Changing a nanobody at its interface with a phage head-tail adapter protein

The target is a phage head-tail adapter protein from the Bacillus cereus group, or possibly one domain of it: MALEQHRKTFNDGFVSVMKQETIRNAAKKVIGHKPIEIAKLRFSETFIREMDIQFADSIGGQLDMKIEVLNAPVFNHKSVDKFIVQLRDENYSIIKTDKYKNSLYIYLQRVGEQLDESK

The starting binder is a nanobody of 119 residues: QVQLVESGGGLVQAGGSLRLSCAASGITSSIRHMGWYRQAPGKERELVAGINVRYGFTYYADSVKGRFTISRDNAKNTVYLQMNSLKPEDTAVYYCAAVALGRKAKLYWGQGTQVTVSS

This is the structural model for those sequences.
């Protein structure tokens, strides 16, 4: 076994990429939302650089985690900014993604699991 | 509030070694990453090496891979940069940096320590 296997990218577990599904009653009135999983990906947590913090601050966001995954077609979706990433029982919104070679870096802001009930 | 104190800089001949130390104090429980940046005259500050303090993953700039090693003493909240096979192009002010995560990510800097590598 090579020593690099202990440092392999994508060994920190799995993330679930979630899309909100609108729940409607018989009169088609919105009564809530529920997340549906549209992808499950291996990930690695990556180093947060000075410029990552500066970018998040410039858009009024809060950078809470930065991860790397293999790039996947789900991230070409037009609504990717509305996806929720679930990781270690916490929910994150996507601040931005950066593609580099075959990897995708995803910048995450924690959102509380009960914050969506008010809207 | 995090304070960072660097030590270990100096003048060294090419091919030599130095070990930098950075001790963190204050509210250190929120620190997610620690690392070393460097800035040569007329250049932008660049990340040299970093370590995730919770999970231990390390990161290196390509220019220092195989020559520099970052490590951490968890008991003392101290990170070290072992710099071997030093080259004149490694001459810079080296800054310890810490990323603390809380309501907003914050980046803390040390005062810097000069490393000069003579040819």
């Amino acid at each position: 076994m090579a020593l690099e296997q202990h440092r392999k990218t994508f060994n920190d577990g799995f993330v679930s990429v979630m899309k909100q599904e609108t729940i409607r009653n018989a009169a088609k009135k919105v009564i809530g939302h529920k997340p549906i999983e549209i992808a499950k990906l291996r990930f690695s947590e990556t180093f947060i650089r000075e410029m990552d913090i500066q970018f998040a601050d410039s858009i009024g966001g809060q950078l809470d985690m930065k991860i790397e995954v293999l790039n996947a077609p789900v991230f070409n979706h037009k609504s990717v900014d509305k996806f929720i990433v679930q990781l270690r029982d916490e929910n994150y919104s996507i601040i931005k993604t950066d593609k580099y070679k075959n990897s995708l870096y995803i910048y995450l802001q924690r959102v509380g699991e009960q914050l969506d009930e008010s809207k | 509030q995090v304070q960072l104190v660097e030590s270990g800089g100096g003048l060294v001949q090419a091919g030599g070694s130095l070990r930098l130390s950075c001790a963190a104090s204050g509210i250190t429980s929120s620190i997610r990453h620690m690392g070393w940046y460097r800035q040569a005259p007329g250049k932008e500050r660049e990340l040299v090496a970093g370590i995730n303090v919770r999970y231990g993953f390390t990161y290196y700039a390509d220019s220092v891979k195989g020559r520099f090693t970052i490590s951490r003493d968890n008991a003392k909240n101290t990170v070290y940069l072992q710099m071997n096979s030093l080259k004149p192009e490694d001459t810079a002010v080296y800054y310890c940096a810490a990323v603390a995560l809380g309501r907003k990510a914050k980046l803390y800097w040390g005062q810097g320590t000069q490393v000069t590598v003579s040819s």

The site centres on a target loop running from Thr46 to Arg49. Around it lie Asp12, Ser44, Glu45 and Asp64 in strands, Glu50 and Ile53 in a helix, and Gln62, Leu63 and Arg88 in other loops. The nanobody meets this partly hydrophobic, partly acidic surface with its three variable loops, CDR1 to CDR3, and some of its framework. Residues are numbered sequentially along each chain, without an antibody numbering scheme.

All structures and binding effects here come from computation, with no measurements behind them. Each trial makes one change in the binder and compares the result with the best design so far, initially the starting sequence.

The first trial is His33Ser, in CDR1, where the histidine packs against the target's Phe47 and Ile48. With serine introduced, the predicted affinity falls. The model cannot place the variant reliably on the target. Serine is probably too short to reach the two hydrophobic side chains.

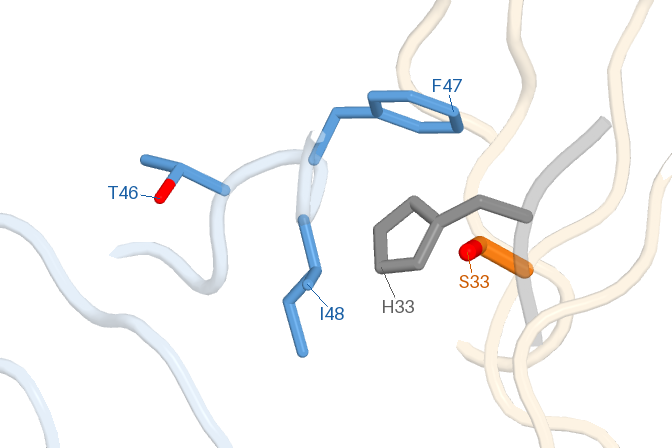
His33Ser beside target Thr46, Phe47 and Ile48, with the old side chain gray, the new one orange and target residues blue. Here and below, any dashes link polar atoms that lie close in one sampled model; the discussion ignores those that don't recur across predictions.

Gly50Met adds a long side chain in CDR2, where glycine only grazes the target's Phe47. According to the structural model, it decreases binding. No dependable arrangement of the complex emerges, which suggests that the space beside Phe47 cannot hold methionine.

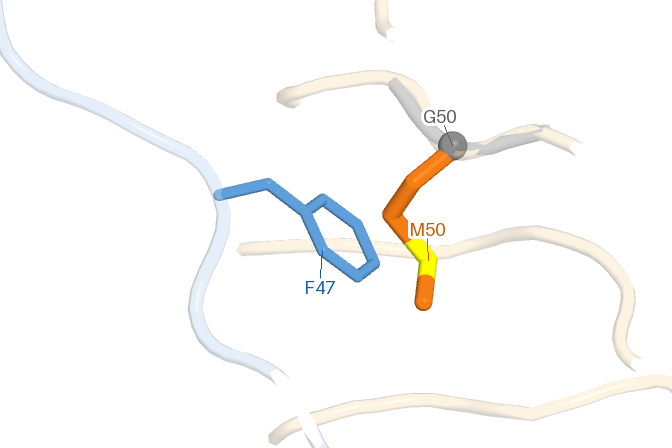
Gly50Met, laid onto the earlier design's pose, with target Phe47.

His33Phe exchanges the ring that lies against the target's Phe47 and Ile48 for a larger, nonpolar one. The predicted interaction suffers, and the binder's position becomes uncertain. Phenylalanine cannot form hydrogen bonds, so it may be a poor neighbour for the target's backbone here.

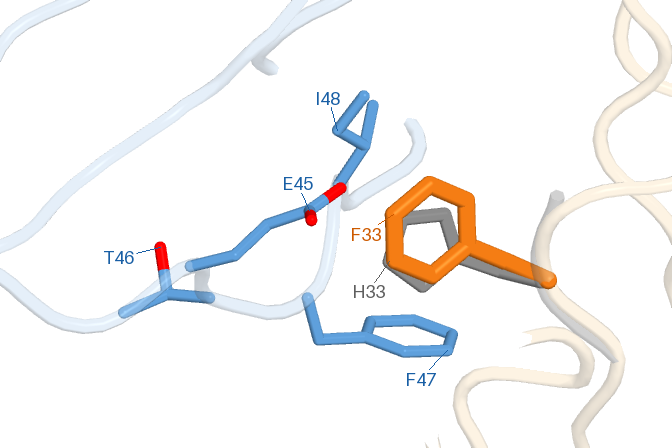
His33Phe, laid onto the earlier design's pose, with target Glu45 to Ile48.

Gly50Val tries a compact, branched side chain in place of the glycine next to the target's Phe47. After this change, the binder is expected to lose affinity. Its placement is again unreliable, so even valine may be too large.

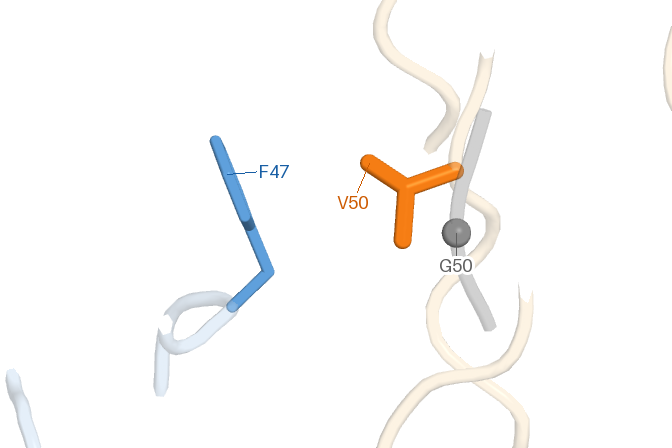
Gly50Val beside target Phe47.

Lys104Thr replaces a CDR3 lysine in marginal contact with the target's Asp57 and Gln62. Modelled with the target, the variant appears to be a weaker binder, with no well-defined complex. Losing a positive charge near Asp57 may contribute, though such faint contacts explain little.

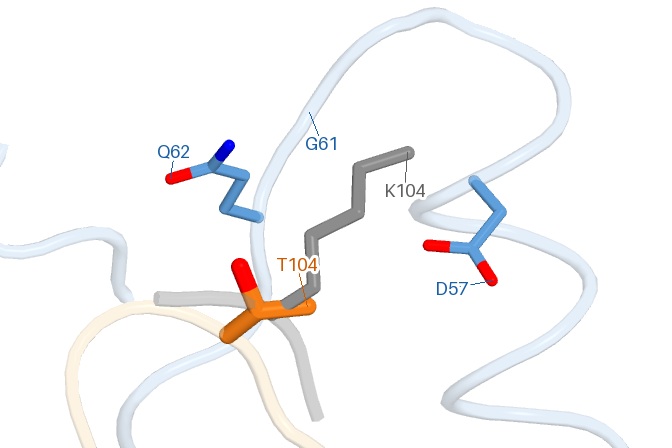
Lys104Thr with target Asp57, Gly61 and Gln62.

Val99Leu lengthens a CDR3 side chain that rests on the target's Ile48 and Ile53. This change decreases the computed affinity and leaves the binding geometry in doubt. Both residues are hydrophobic, so the likely difficulty is leucine's size and shape.

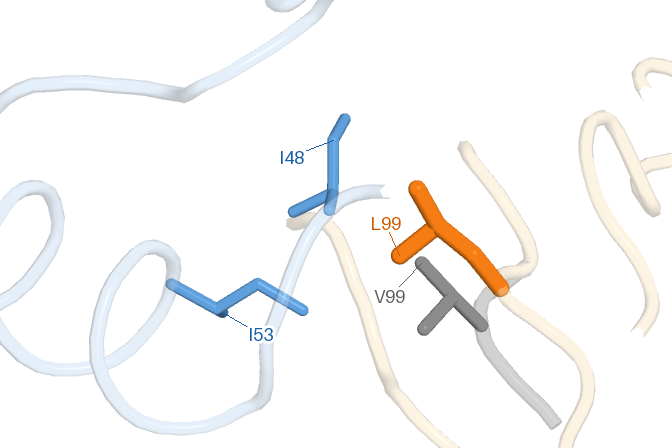
Val99Leu with target Ile48 and Ile53.

Asn52Gln extends by one carbon a CDR2 amide that brushes the target's Glu45. With glutamine introduced, the predicted affinity drops, and no convincing complex is found. The chemical group is unchanged, which points to length as the problem.

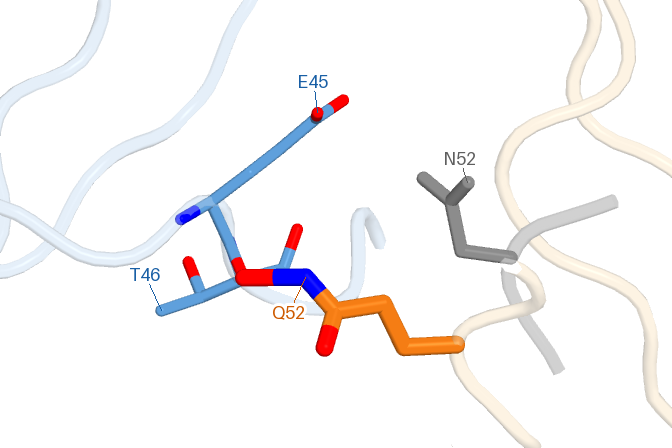
Asn52Gln with target Glu45 and Thr46.

Val99Asn puts a polar residue where valine packs against the target's Ile48 and Ile53. The structural model indicates decreased binding and gives no trustworthy placement. An amide pressed against isoleucines would probably give up water without finding hydrogen-bond partners in return.

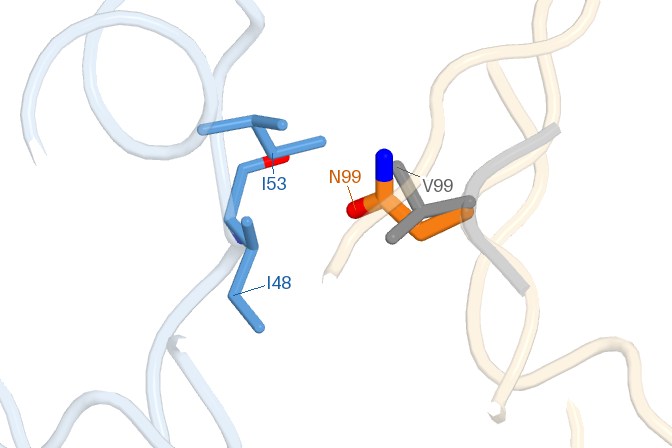
Val99Asn, laid onto the earlier design's pose, with target Ile48 and Ile53.

Gly50Tyr places an aromatic ring where glycine makes slight contact with the target's Phe47. The computed interaction suffers, and the model settles on no clear complex. Aromatic rings can pack well together, but there seems to be no room for one here.

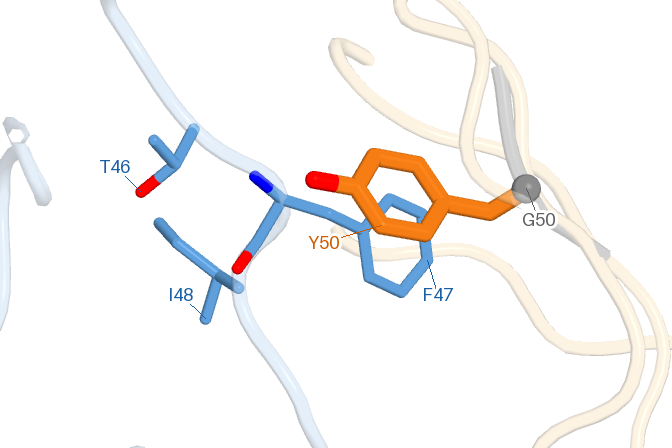
Gly50Tyr, laid onto the earlier design's pose, with target Thr46, Phe47 and Ile48.

Met34Tyr alters a CDR1 residue that scarcely reaches the target's Phe47. After this change, the binder is predicted to lose affinity, and its position is uncertain. The contacts do not explain this, but the side chain here usually points into a nanobody's core, which tyrosine could disturb.

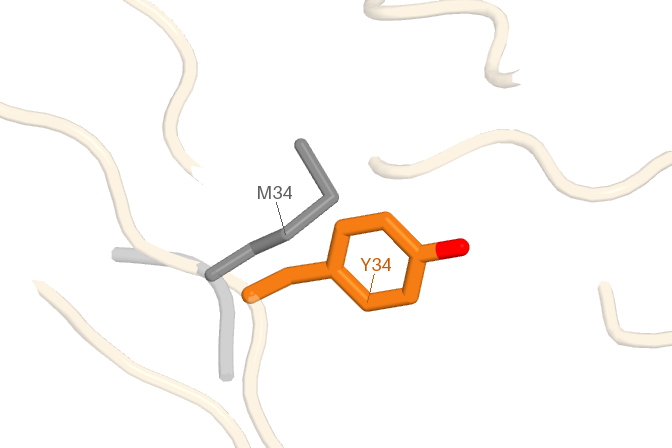
Met34Tyr, with no target residue close enough to be drawn.

Ala105Thr adds a hydroxyl and a methyl group to a CDR3 residue that packs on the target's Ile53. The modelled variant appears to be a stronger binder and becomes the best design so far. Threonine keeps the Ile53 contact and forms hydrogen bonds to the target's Asp64 and the backbone of Leu63. Its mixed character seems to suit this border between hydrophobic and polar surface, outweighing the loss of a hydrogen bond from binder Tyr59 to the backbone of target Phe47.

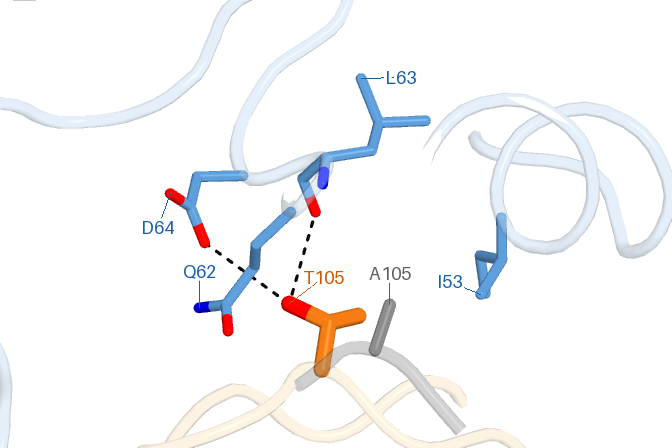
Ala105Thr with target Ile53, Gln62, Leu63 and Asp64.

Gly50Lys, made in the design carrying Thr105, brings a long, charged side chain to the glycine bordering the target's Phe47. This change greatly decreases the predicted affinity, and no credible complex is obtained. Methionine, valine, tyrosine and lysine differ widely in chemistry, so lack of space is the simplest shared explanation.

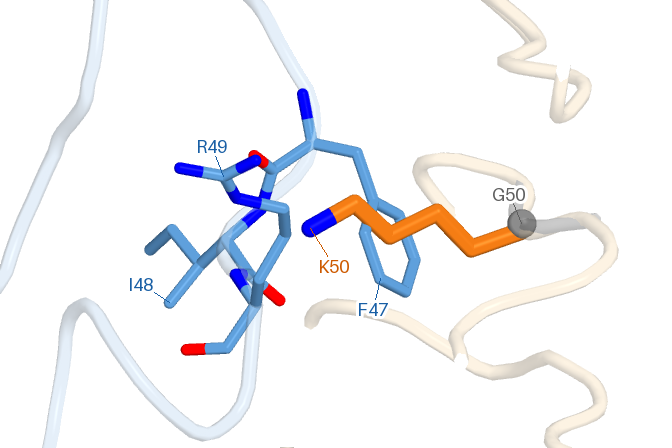
Gly50Lys, laid onto the earlier design's pose, with target Phe47, Ile48 and Arg49.

Phe57Lys replaces a CDR2 ring that lies against the target's Asp12 and Glu45. With lysine introduced, the predicted affinity rises sharply, and the change is carried forward with Thr105. Lysine still packs on Asp12, but also forms a salt bridge with it and hydrogen bonds to the target's Ser44 and the backbone of Glu45. A positive amino group probably satisfies this oxygen-rich patch as a nonpolar ring cannot.

The rest of the interface shifts too. Binder His33 gains a hydrogen bond to the backbone of target Ile48, and binder Leu101 now packs on target Asp64. The binder gives up Tyr37's hydrogen bond and Arg45's salt bridge to target Glu50, along with Lys104's salt bridge to target Asp57.

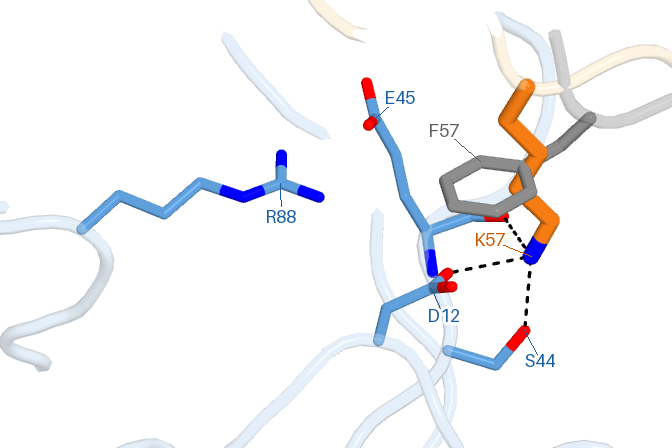
Phe57Lys with target Asp12, Ser44, Glu45 and Arg88.

Lys57Gly removes the side chain that engages the target's Asp12, Ser44 and Glu45. According to the structural model, it strongly decreases binding. Glycine makes no lasting contact, and binder His33 loses its hydrogen bonds to target Glu45 and Ile48. Binder Arg32 pairs with Glu45 but also approaches the like charge of target Arg88. The earlier gain therefore seems to come from what lysine supplies, beyond the mere removal of phenylalanine.

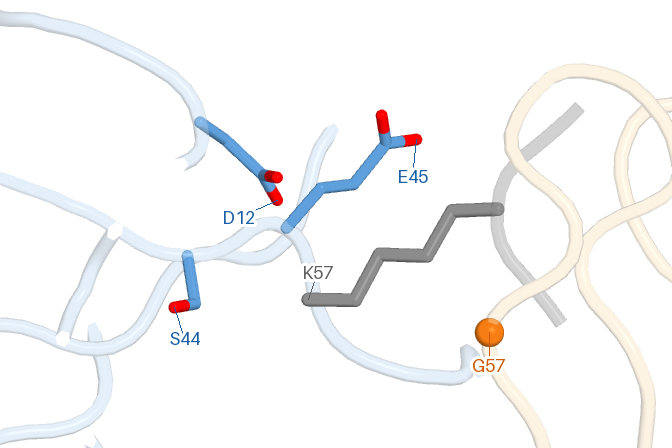
Lys57Gly with target Asp12, Ser44 and Glu45.

Leu101Phe enlarges a CDR3 residue that packs on the target's Asp64 in the best design so far. The predicted interaction suffers. Phenylalanine keeps that contact, and binder Tyr37 regains its hydrogen bond to the backbone of target Glu50, so the contacts do not account for the loss.

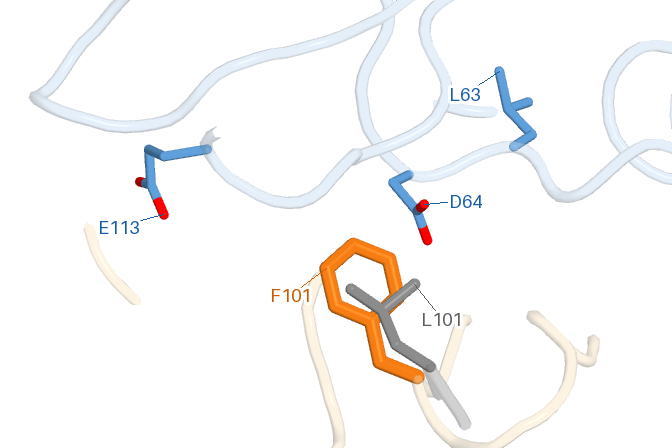
Leu101Phe with target Leu63, Asp64 and Glu113.

Leu101His offers a polar ring in place of the leucine against the target's Asp64. After this change, the binder is expected to have lower affinity than the best design so far. Histidine packs on Asp64 and even adds a hydrogen bond to its backbone. Flat rings may simply fit here less well than leucine, and an extra hydrogen bond does not guarantee a gain.

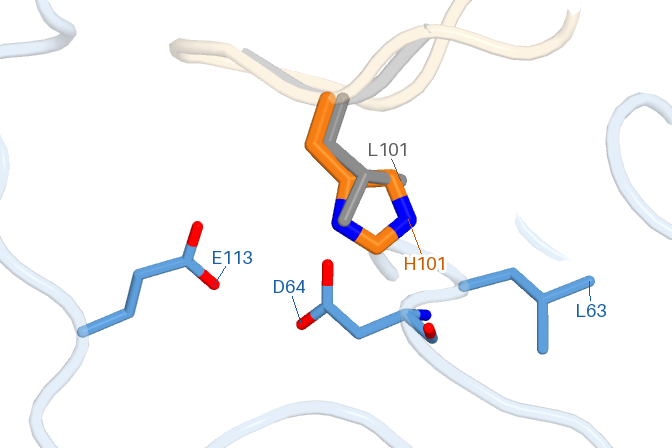
Leu101His with target Leu63, Asp64 and Glu113.

His33Gln replaces a histidine that by now packs on the target's Phe47 and Ile48 and hydrogen-bonds to Glu45 and the backbone of Ile48. In the modelled complex, the variant appears to bind more strongly, and it becomes the best design so far. Glutamine keeps all these contacts and adds a hydrogen bond to the backbone of target Thr46, although binder Val99 no longer packs on target Ile53. Glutamine seems to combine the reach that serine lacks with the polarity that phenylalanine lacks, though those two were tried in the starting design.

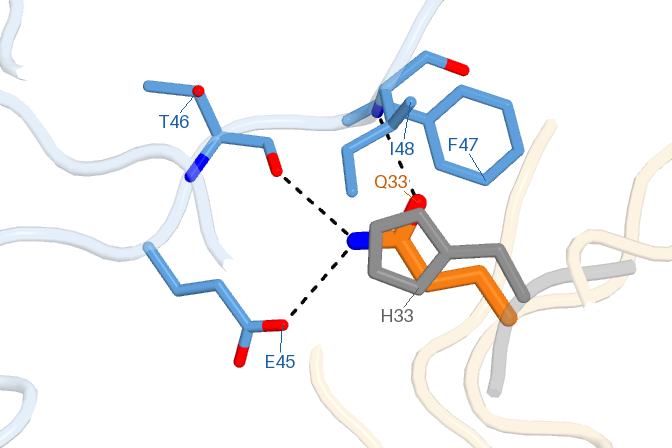
His33Gln with target Glu45, Thr46, Phe47 and Ile48.

Arg54Gly removes a CDR2 side chain that has no persistent contact with the target. This change leaves the computed affinity about the same and is not kept. Glycine makes no steady contact either, and the shifts nearby may cancel. Binder Arg32 gains a salt bridge to target Glu45 but nears target Arg88, binder Tyr55 hydrogen-bonds to Arg88, and binder Gln33 loses its bond to Glu45.

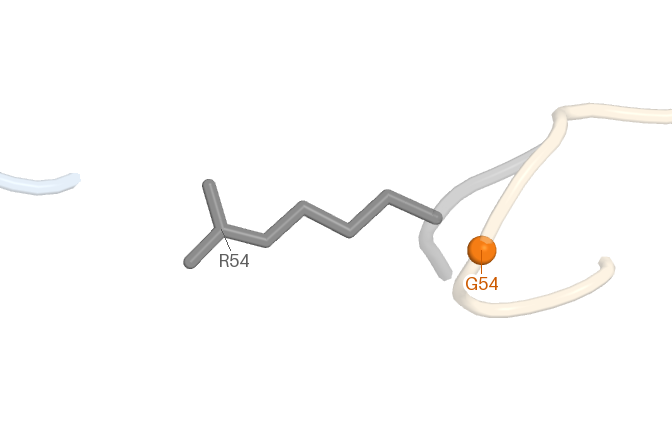
Arg54Gly, with no target residue close enough to be drawn.

Asn52Lys puts a positive charge where asparagine now hydrogen-bonds to the target's Glu45. With lysine introduced, the predicted affinity falls. Lysine forms a salt bridge with Glu45, packs on it and Phe47, and hydrogen-bonds to the target's Thr46 backbone. However, binder Gln33 loses its bonds to Glu45 and Thr46, and binder Tyr59 stops packing on Glu45. As glutamine also suggested, a longer side chain here probably crowds its neighbours.

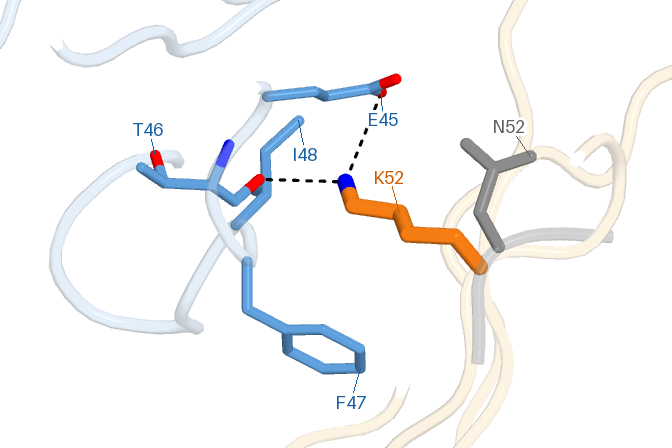
Asn52Lys with target Glu45, Thr46, Phe47 and Ile48.

The best design overall carries His33Gln, Phe57Lys and Ala105Thr: QVQLVESGGGLVQAGGSLRLSCAASGITSSIRQMGWYRQAPGKERELVAGINVRYGKTYYADSVKGRFTISRDNAKNTVYLQMNSLKPEDTAVYYCAAVALGRKTKLYWGQGTQVTVSS

It is predicted to bind far better than the starting design, although confidence in its modelled interface is only moderate.

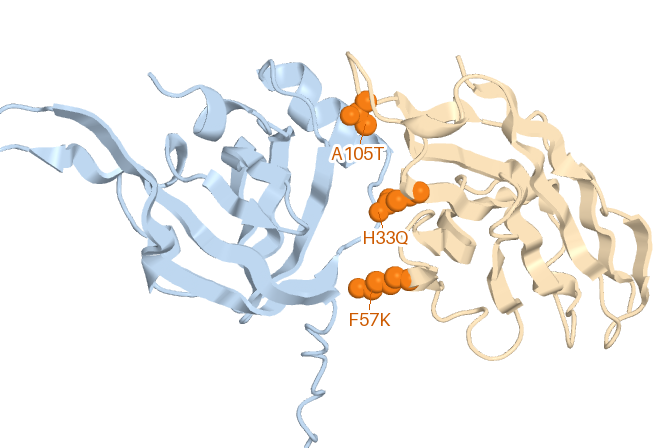
The whole final complex, with the target pale blue, the binder pale orange and side chains that differ from the start as orange spheres.

The predictions favor a binder that packs against the target's Phe47, Ile48 and Ile53 while supplying hydrogen bonds to the surrounding acids and backbone. In the binder, this means lysine at 57 for the patch around target Asp12, glutamine at 33 along target Glu45 to Ile48, and threonine at 105 between target Ile53 and Asp64. Compact Val99 covers target Ile48, and short Asn52 meets target Glu45. Binder Leu47, Tyr55, Tyr59, Gly102 and Leu107 complete the interface, but their preferences are untested.

The predictions argue against adding a side chain at binder position 50, lengthening the one at 52, or placing rings at 101. They also favor keeping Met34, Val99 and Lys104 over the replacements tried. A new salt bridge or hydrogen bond appears most useful where it meets an unsatisfied target group without taking a neighbour's partner.